# Side-chain changes in a minibinder against a HIT family hydrolase

Target, a HIT family hydrolase: MSKNPICPFCAPANSEVILSNDHAFAIYDGYPVTPGHTLIVPKRHIASFFEATKEEQAAMFELLAEMRERLKSPPSSLSEMGETNKHSENTECLSIPDGYNIGINDGPAAGQTVMHMHIHLIPRYAGDTNDPRGGVRWIMPVKAPYWKKS

Starting binder: MSEEELKEFKALRKEVFQKAEALLRRLKAQGASRAAIANLYISLQDIKRAKNKDELRRAVIFMSKYQPDFLETPQEFKQFEELMKELFALVA

Predicted structure:
Amino acid sequence: MSKNPICPFCAPANSEVILSNDHAFAIYDGYPVTPGHTLIVPKRHIASFFEATKEEQAAMFELLAEMRERLKSPPSSLSEMGETNKHSENTECLSIPDGYNIGINDGPAAGQTVMHMHIHLIPRYAGDTNDPRGGVRWIMPVKAPYWKKS
Amino acid sequence: MSEEELKEFKALRKEVFQKAEALLRRLKAQGASRAAIANLYISLQDIKRAKNKDELRRAVIFMSKYQPDFLETPQEFKQFEELMKELFALVA
Repeated sequence: MSKNPICPFCAPANSEVILSNDHAFAIYDGYPVTPGHTLIVPKRHIASFFEATKEEQAAMFELLAEMRERLKSPPSSLSEMGETNKHSENTECLSIPDGYNIGINDGPAAGQTVMHMHIHLIPRYAGDTNDPRGGVRWIMPVKAPYWKKS
Repeated sequence: MSEEELKEFKALRKEVFQKAEALLRRLKAQGASRAAIANLYISLQDIKRAKNKDELRRAVIFMSKYQPDFLETPQEFKQFEELMKELFALVA
């Protein structure tokens, strides 16, 4: 009842799972649009976020936050335990995300193709697009550029 | 894990990290895209967080699977393939 053996998300290979908690797991997207593009997936086979229980919703958002924190932490030297070079306020660290787009394609009209819901966590890096304004509004390209008022 | 096994694991993890970091420095010097650099940083984070050989091997597998999506030139691919050969031999 909670699993569908044909579904690609119902039984992920253990080697694919980055993080897991009571009700959710995180994997990298198989077709990443940016480095670190992650899916947060409930363990139970549900097609819509709105079928999730409060506990499942909380578990997914907890894992989303944990995954974001994992992506924010730049690598440091593997020198001595308990000794790490503190990072300066140096803005030249181009390795970590500058922002995130977070979204759910809920239903076929919103572009859902696998009927096991998942949250997209898409890291953004300054310069990765010509003009980042609008963000998720670009799912509707005609309406997205609200700053170009007619 | 014994004290001796932990010391051996940490030495292995350090070697894997250092080899991957050397590629990062070469890619930066060669003007690789920000995406190529960012993904390799994610791989370095995965390596650093590994607590045992299985997790270290998983980090190397992730790097092998996802880094090619962000490389652009034949030189970058050749350098990456050489690195992966070395890393898989180390974590076998």

All structures and all effects on binding were computational predictions, and none was checked by experiment.

(1) The change p.Ala38Ile, in binder helix 2, was predicted to weaken binding. Alanine had rested against target Pro35 and Tyr125, whereas the isoleucine variant could not be placed reliably on the target. Crowding was a possible but unproven cause. The starting design remained the template.

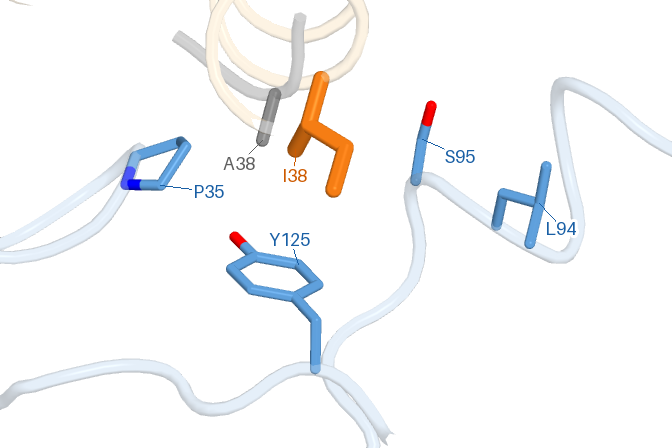
The p.Ala38Ile site, with the old side chain gray, the new one orange, and target Pro35, Leu94, Ser95 and Tyr125 blue. These views use one predicted model apiece and draw its polar contacts as dashes; the description keeps to bonds found in a majority of the models.

(2) In helix 3, p.Asp69His was predicted to strengthen binding greatly. Aspartate had only grazed target Pro32, but histidine packed against it, and binder Arg49 gained a hydrogen bond to the backbone of target Ser73. A ring probably suited the nonpolar proline better than a carboxylate did. This variant became the template.

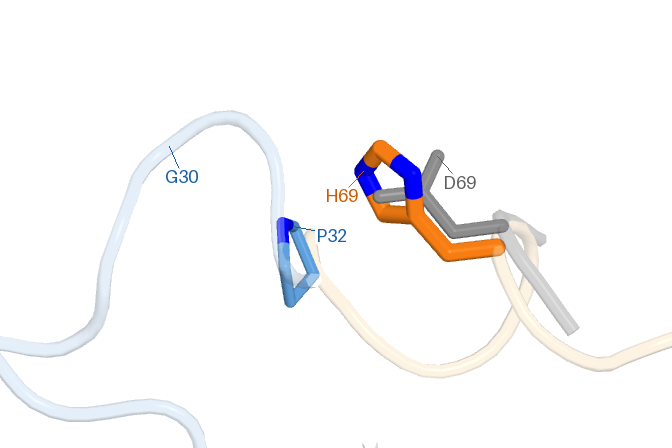
The p.Asp69His site with target Gly30 and Pro32.

(3) The helix 2 pair p.Ala36Ser/p.Asn39Met left predicted binding about the same and was not kept. Neither residue at position 36 held a steady contact, and methionine lay against target Pro35 as asparagine had. Binder Lys28 and Tyr66 lost their packing with target Thr91 and Pro32, respectively, at no evident net cost.

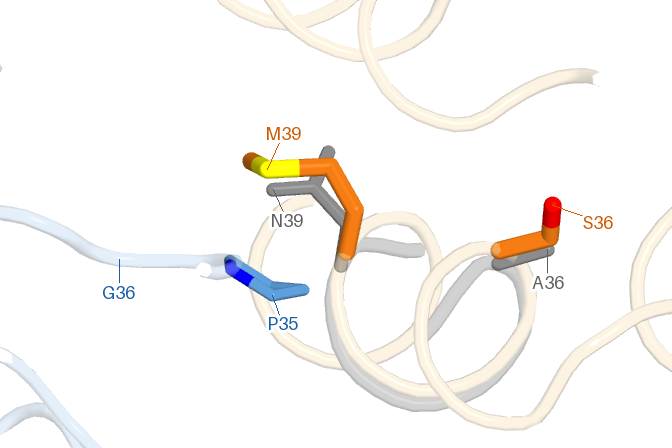
The p.Ala36Ser/p.Asn39Met sites with target Pro35 and Gly36.

(4) Binding was predicted to weaken with p.Arg49Lys in helix 2. Despite lying near the like charge of target Arg70, the binder's arginine had hydrogen-bonded to the backbone of that residue and of Ser73. Lysine kept only the packing against Arg70, suggesting that its single amine could not replace the branched guanidinium group. Binder Lys28 also lost its contacts with target Thr91.

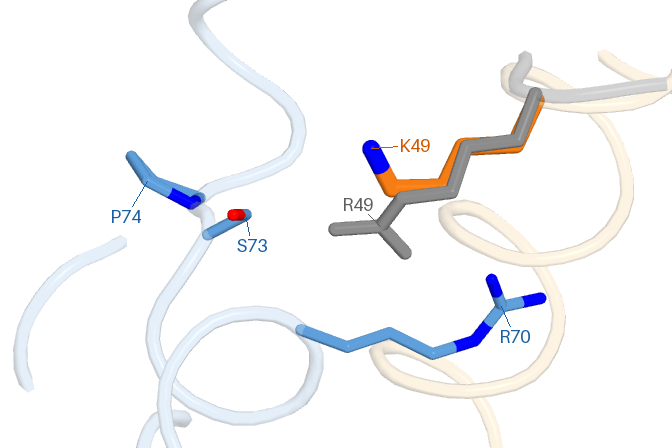
The p.Arg49Lys site with target Arg70, Ser73 and Pro74.

(5) The variant p.Lys28His/p.Asn39Leu, spanning helices 1 and 2, was predicted to weaken binding. Lysine had packed against target Thr91 and hydrogen-bonded to it, while the shorter histidine scarcely reached it. Leucine preserved the contact with target Pro35, but binder Phe62 lost target Ile18. The missing hydrogen bond may have mattered, although neither change was tested alone.

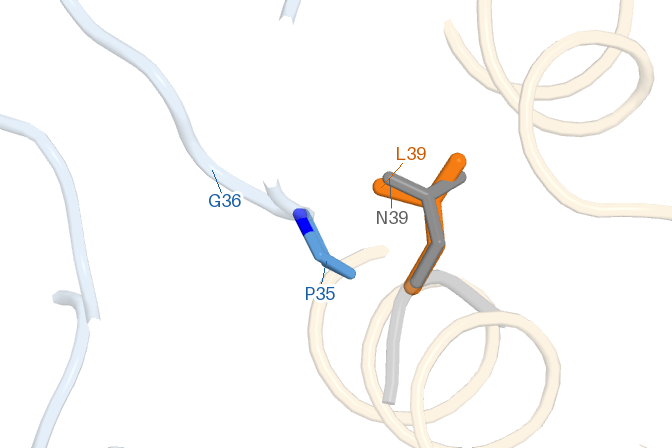
The p.Asn39Leu site with target Pro35 and Gly36.

(6) Combining p.Phe17Arg/p.Phe62Gln, in helices 1 and 3, made little difference to predicted binding, and the template stood. Arg17 gave up the phenylalanine's contacts with target Leu78 and Met81. Gln62 still met target Tyr28, but traded packing against Glu16 and Ile18 for hydrogen bonds to the backbone of Ser15 and Glu16. New polar contacts, here and elsewhere, may have offset the lost nonpolar ones.

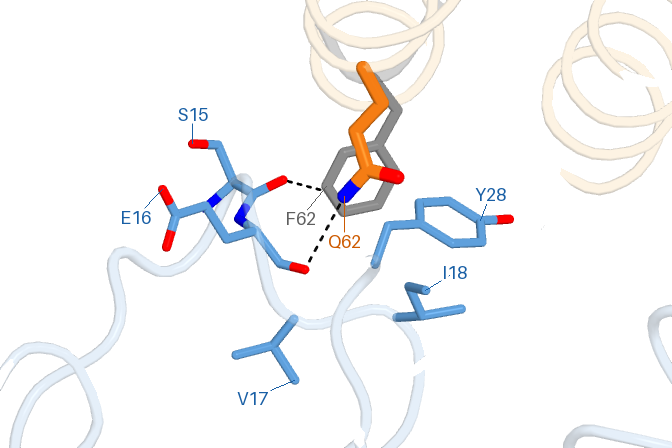
The p.Phe62Gln site with target Ser15, Glu16, Ile18 and Tyr28.

(7) The change p.Ala38Ser was predicted to weaken binding. Serine touched target Pro35 and Tyr125 just as alanine had, while binder Tyr66 lost its contact with target Pro32. A hydroxyl is costly to bury without a hydrogen-bond partner, which may explain why a similar size was not enough.

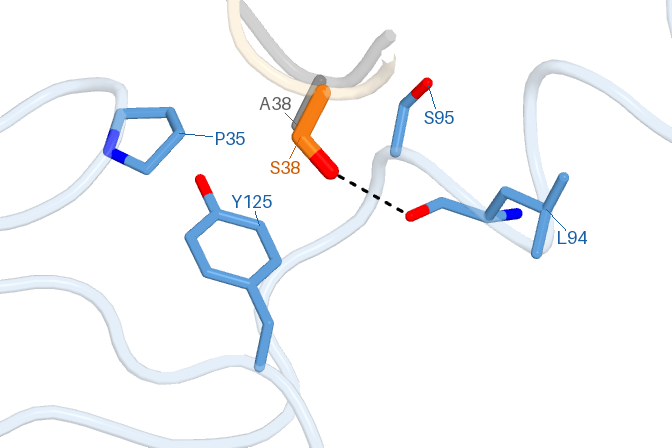
The p.Ala38Ser site with target Pro35, Leu94, Ser95 and Tyr125.

(8) With p.Phe17Ser, predicted binding was essentially unchanged, so the template was retained. The small serine made no lasting contact where the aromatic ring had met target Leu78 and Met81. That hydrophobic patch apparently contributed less than its appearance suggested.

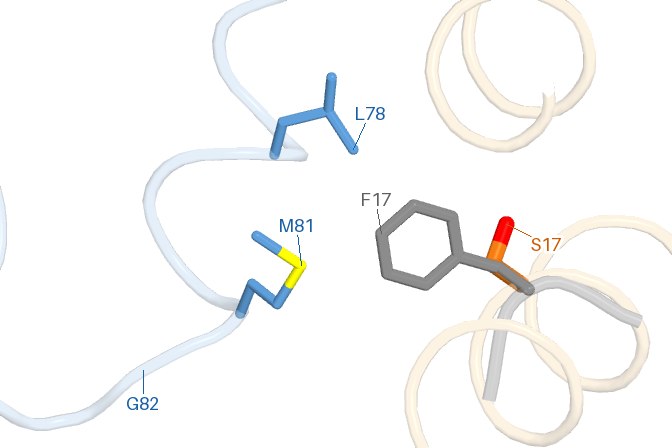
The p.Phe17Ser site with target Leu78, Met81 and Gly82.

(9) At the same position, p.Phe17Tyr was predicted to leave binding much as it was, and it was set aside. Tyrosine kept the contact with target Met81 but not with Leu78, again suggesting that this packing was dispensable.

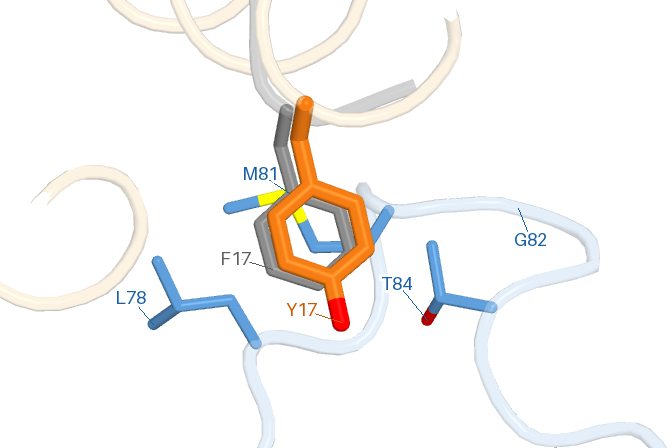
The p.Phe17Tyr site with target Leu78, Met81, Gly82 and Thr84.

(10) In helix 3, p.Arg58Glu was predicted to weaken binding severely. Arginine had lain against target Ser15 and hydrogen-bonded to the backbone of Val17. The glutamate variant gave no trustworthy bound arrangement, so its contacts could not be read. Plausibly, this stretch of backbone needed a hydrogen-bond donor, which a negatively charged carboxylate could not supply.

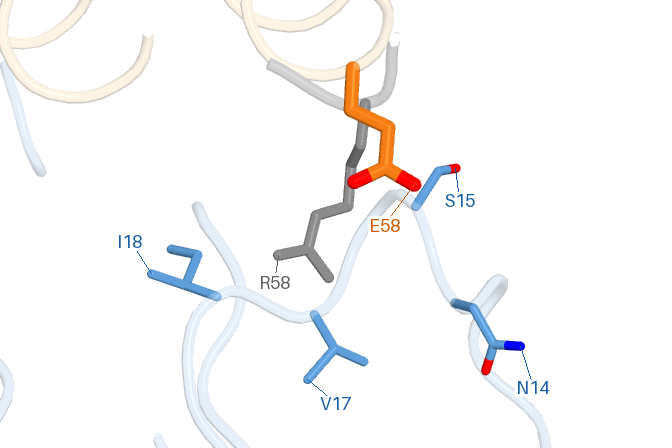
The p.Arg58Glu site with target Asn14, Ser15, Val17 and Ile18.

(11) The variant p.Phe17Ile was predicted to weaken binding. Isoleucine lost the contacts with target Leu78 and Met81, and binder Lys48 also parted from Met81. Serine had shed the same position 17 contacts without penalty, so their loss alone did not explain the result.

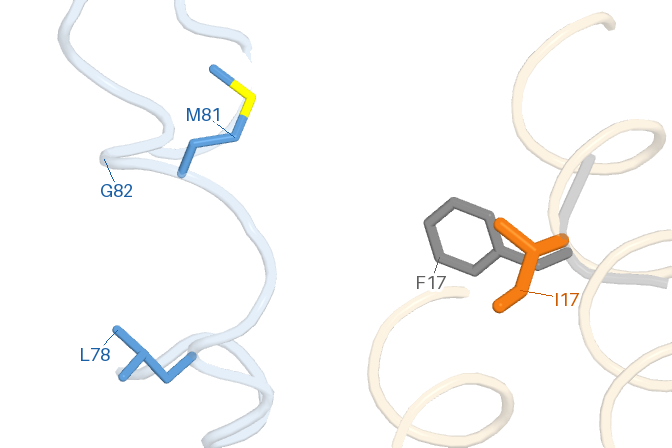
The p.Phe17Ile site with target Leu78, Met81 and Gly82.

(12) For p.Leu44Phe in helix 2, the prediction was weaker binding. Leucine had made no stable target contact, and phenylalanine merely brushed target Glu92. Meanwhile, binder Arg49 lost its hydrogen bond to the backbone of target Ser73. The larger ring may have disturbed the neighboring interface while adding little of its own.

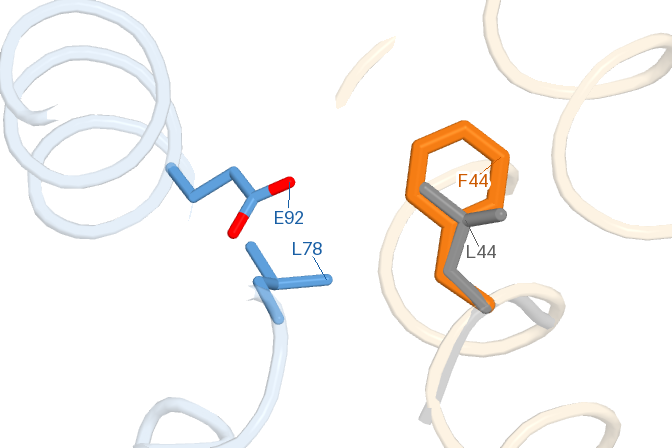
The p.Leu44Phe site with target Leu78 and Glu92.

(13) The helix 3 pair p.Arg58Lys/p.Tyr66Gln was predicted to strengthen binding greatly. Lysine kept the arginine's contacts with target Ser15 and Val17 and added a hydrogen bond to the backbone of Asn14. Glutamine stayed against target Tyr28, exchanging the tyrosine's Pro32 contact for a hydrogen bond to the backbone of Asp29. Binder Asp46 also bonded to target Tyr28, and binder His69 to the backbone of target Gly30. This wider polar network probably helped, though neither change could be credited alone. Both entered the template.

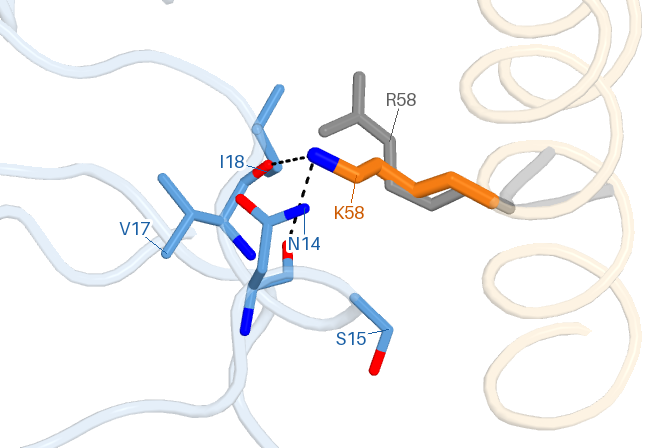
The p.Arg58Lys site with target Asn14, Ser15, Val17 and Ile18.

(14) On this template, p.Ala38Ile had no appreciable effect on predicted binding and was not adopted. Isoleucine kept the alanine's contacts with target Pro35 and Tyr125. However, binder Arg34 lost its salt bridge to target Asp98 and its bond to the Leu94 backbone, and binder Ile42 lost target Leu71. Firmer anchoring by helix 3 may have made the bulk more tolerable than in variant 1.

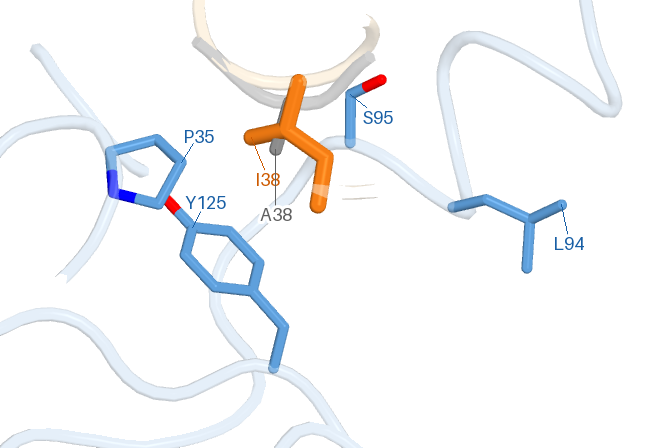
The p.Ala38Ile site with target Pro35, Leu94, Ser95 and Tyr125.

(15) The change p.Phe70Leu, in helix 3, was predicted to weaken binding sharply. Phenylalanine had spanned target Pro32, Thr34 and Pro35, whereas leucine reached only Pro35. Binder Arg34 also lost its bond to the backbone of target Leu94. This proline-rich loop seemed to need a broad, flat ring as well as hydrophobicity.

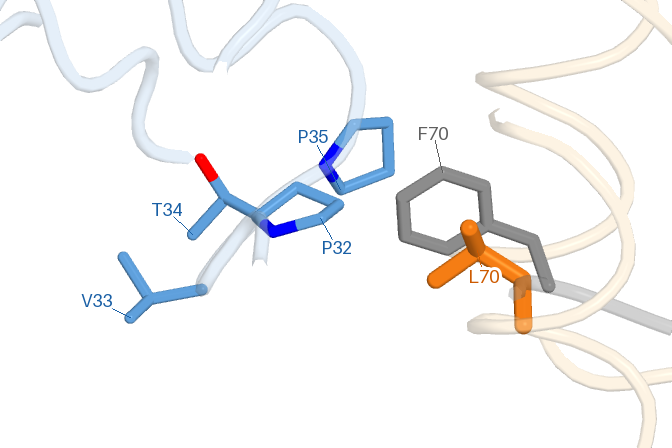
The p.Phe70Leu site with target Pro32, Val33, Thr34 and Pro35.

(16) In helix 2, p.Lys48Ala was predicted to strengthen binding. Lysine had leaned on target Leu78 and Met81. Alanine kept the Leu78 contact, and its backbone formed a hydrogen bond to target Ser77, while binder Tyr41 also reached Leu78. Removing the long, flexible side chain perhaps let this target helix settle closer. The change was carried forward.

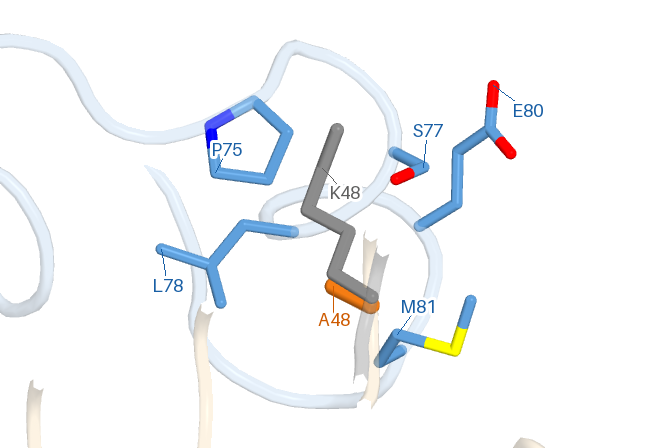
The p.Lys48Ala site with target Pro75, Ser77, Leu78 and Met81.

(17) The variant p.Ala38Ile/p.Phe62Ser was predicted to weaken binding greatly. Isoleucine added target Leu94 and Ser95 to the alanine's contacts, but serine barely reached target Tyr28, where phenylalanine had covered Glu16, Ile18 and Tyr28. A new salt bridge from binder Lys65 to target Glu16 did not compensate. Given variant 14, loss of the ring was the likelier cause, although the templates differed and serine was not tested alone.

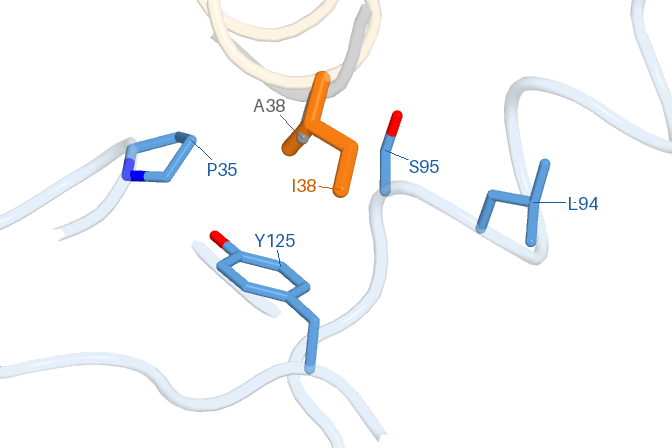
The p.Ala38Ile site of the paired variant with target Pro35, Leu94, Ser95 and Tyr125.

The best design was variant 16, which carried p.Lys48Ala/p.Arg58Lys/p.Tyr66Gln/p.Asp69His and was predicted to bind far more strongly than the start.

Its sequence was: MSEEELKEFKALRKEVFQKAEALLRRLKAQGASRAAIANLYISLQDIARAKNKDELRKAVIFMSKQQPHFLETPQEFKQFEELMKELFALVA

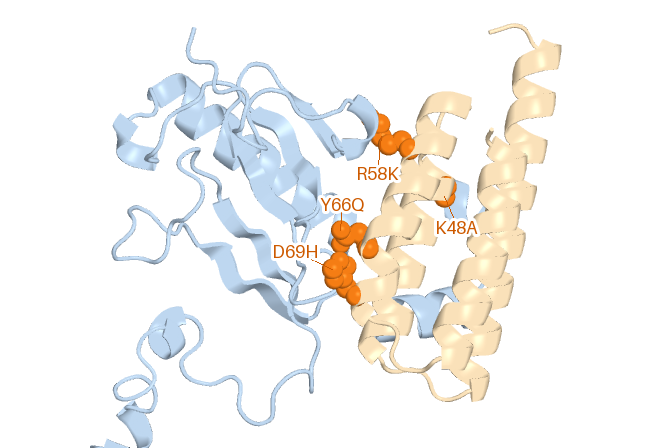
The final complex, with the target pale blue, the binder pale orange and side chains that differ from the start as orange spheres.

Overall, the predictions favored an interface carried by binder helices 2 and 3. In helix 3, they favored rings, His69 and Phe70, against the target loop from Pro32 to Pro35. They also favored hydrogen-bond donors facing the target backbone, with Lys58 and Gln66 supported as a pair. Position 62 appeared to need enough reach to cover target Tyr28, as phenylalanine and, in one paired variant, glutamine had.

In helix 2, the predictions favored alanine at 48, beside target Ser77 and Leu78, and arginine at 49 for its bonds to the target backbone. Nothing tried at 38 improved on alanine. Binder Arg34 and Asp46 formed modelled salt bridges with target Asp98 and Arg70, respectively, but were never varied. In helix 1, position 17 was fairly tolerant. The choices most strongly disfavored were glutamate at 58, leucine at 70 and probably serine at 62, followed by isoleucine at 17, serine at 38, phenylalanine at 44, lysine at 49 and, depending on the template, isoleucine at 38.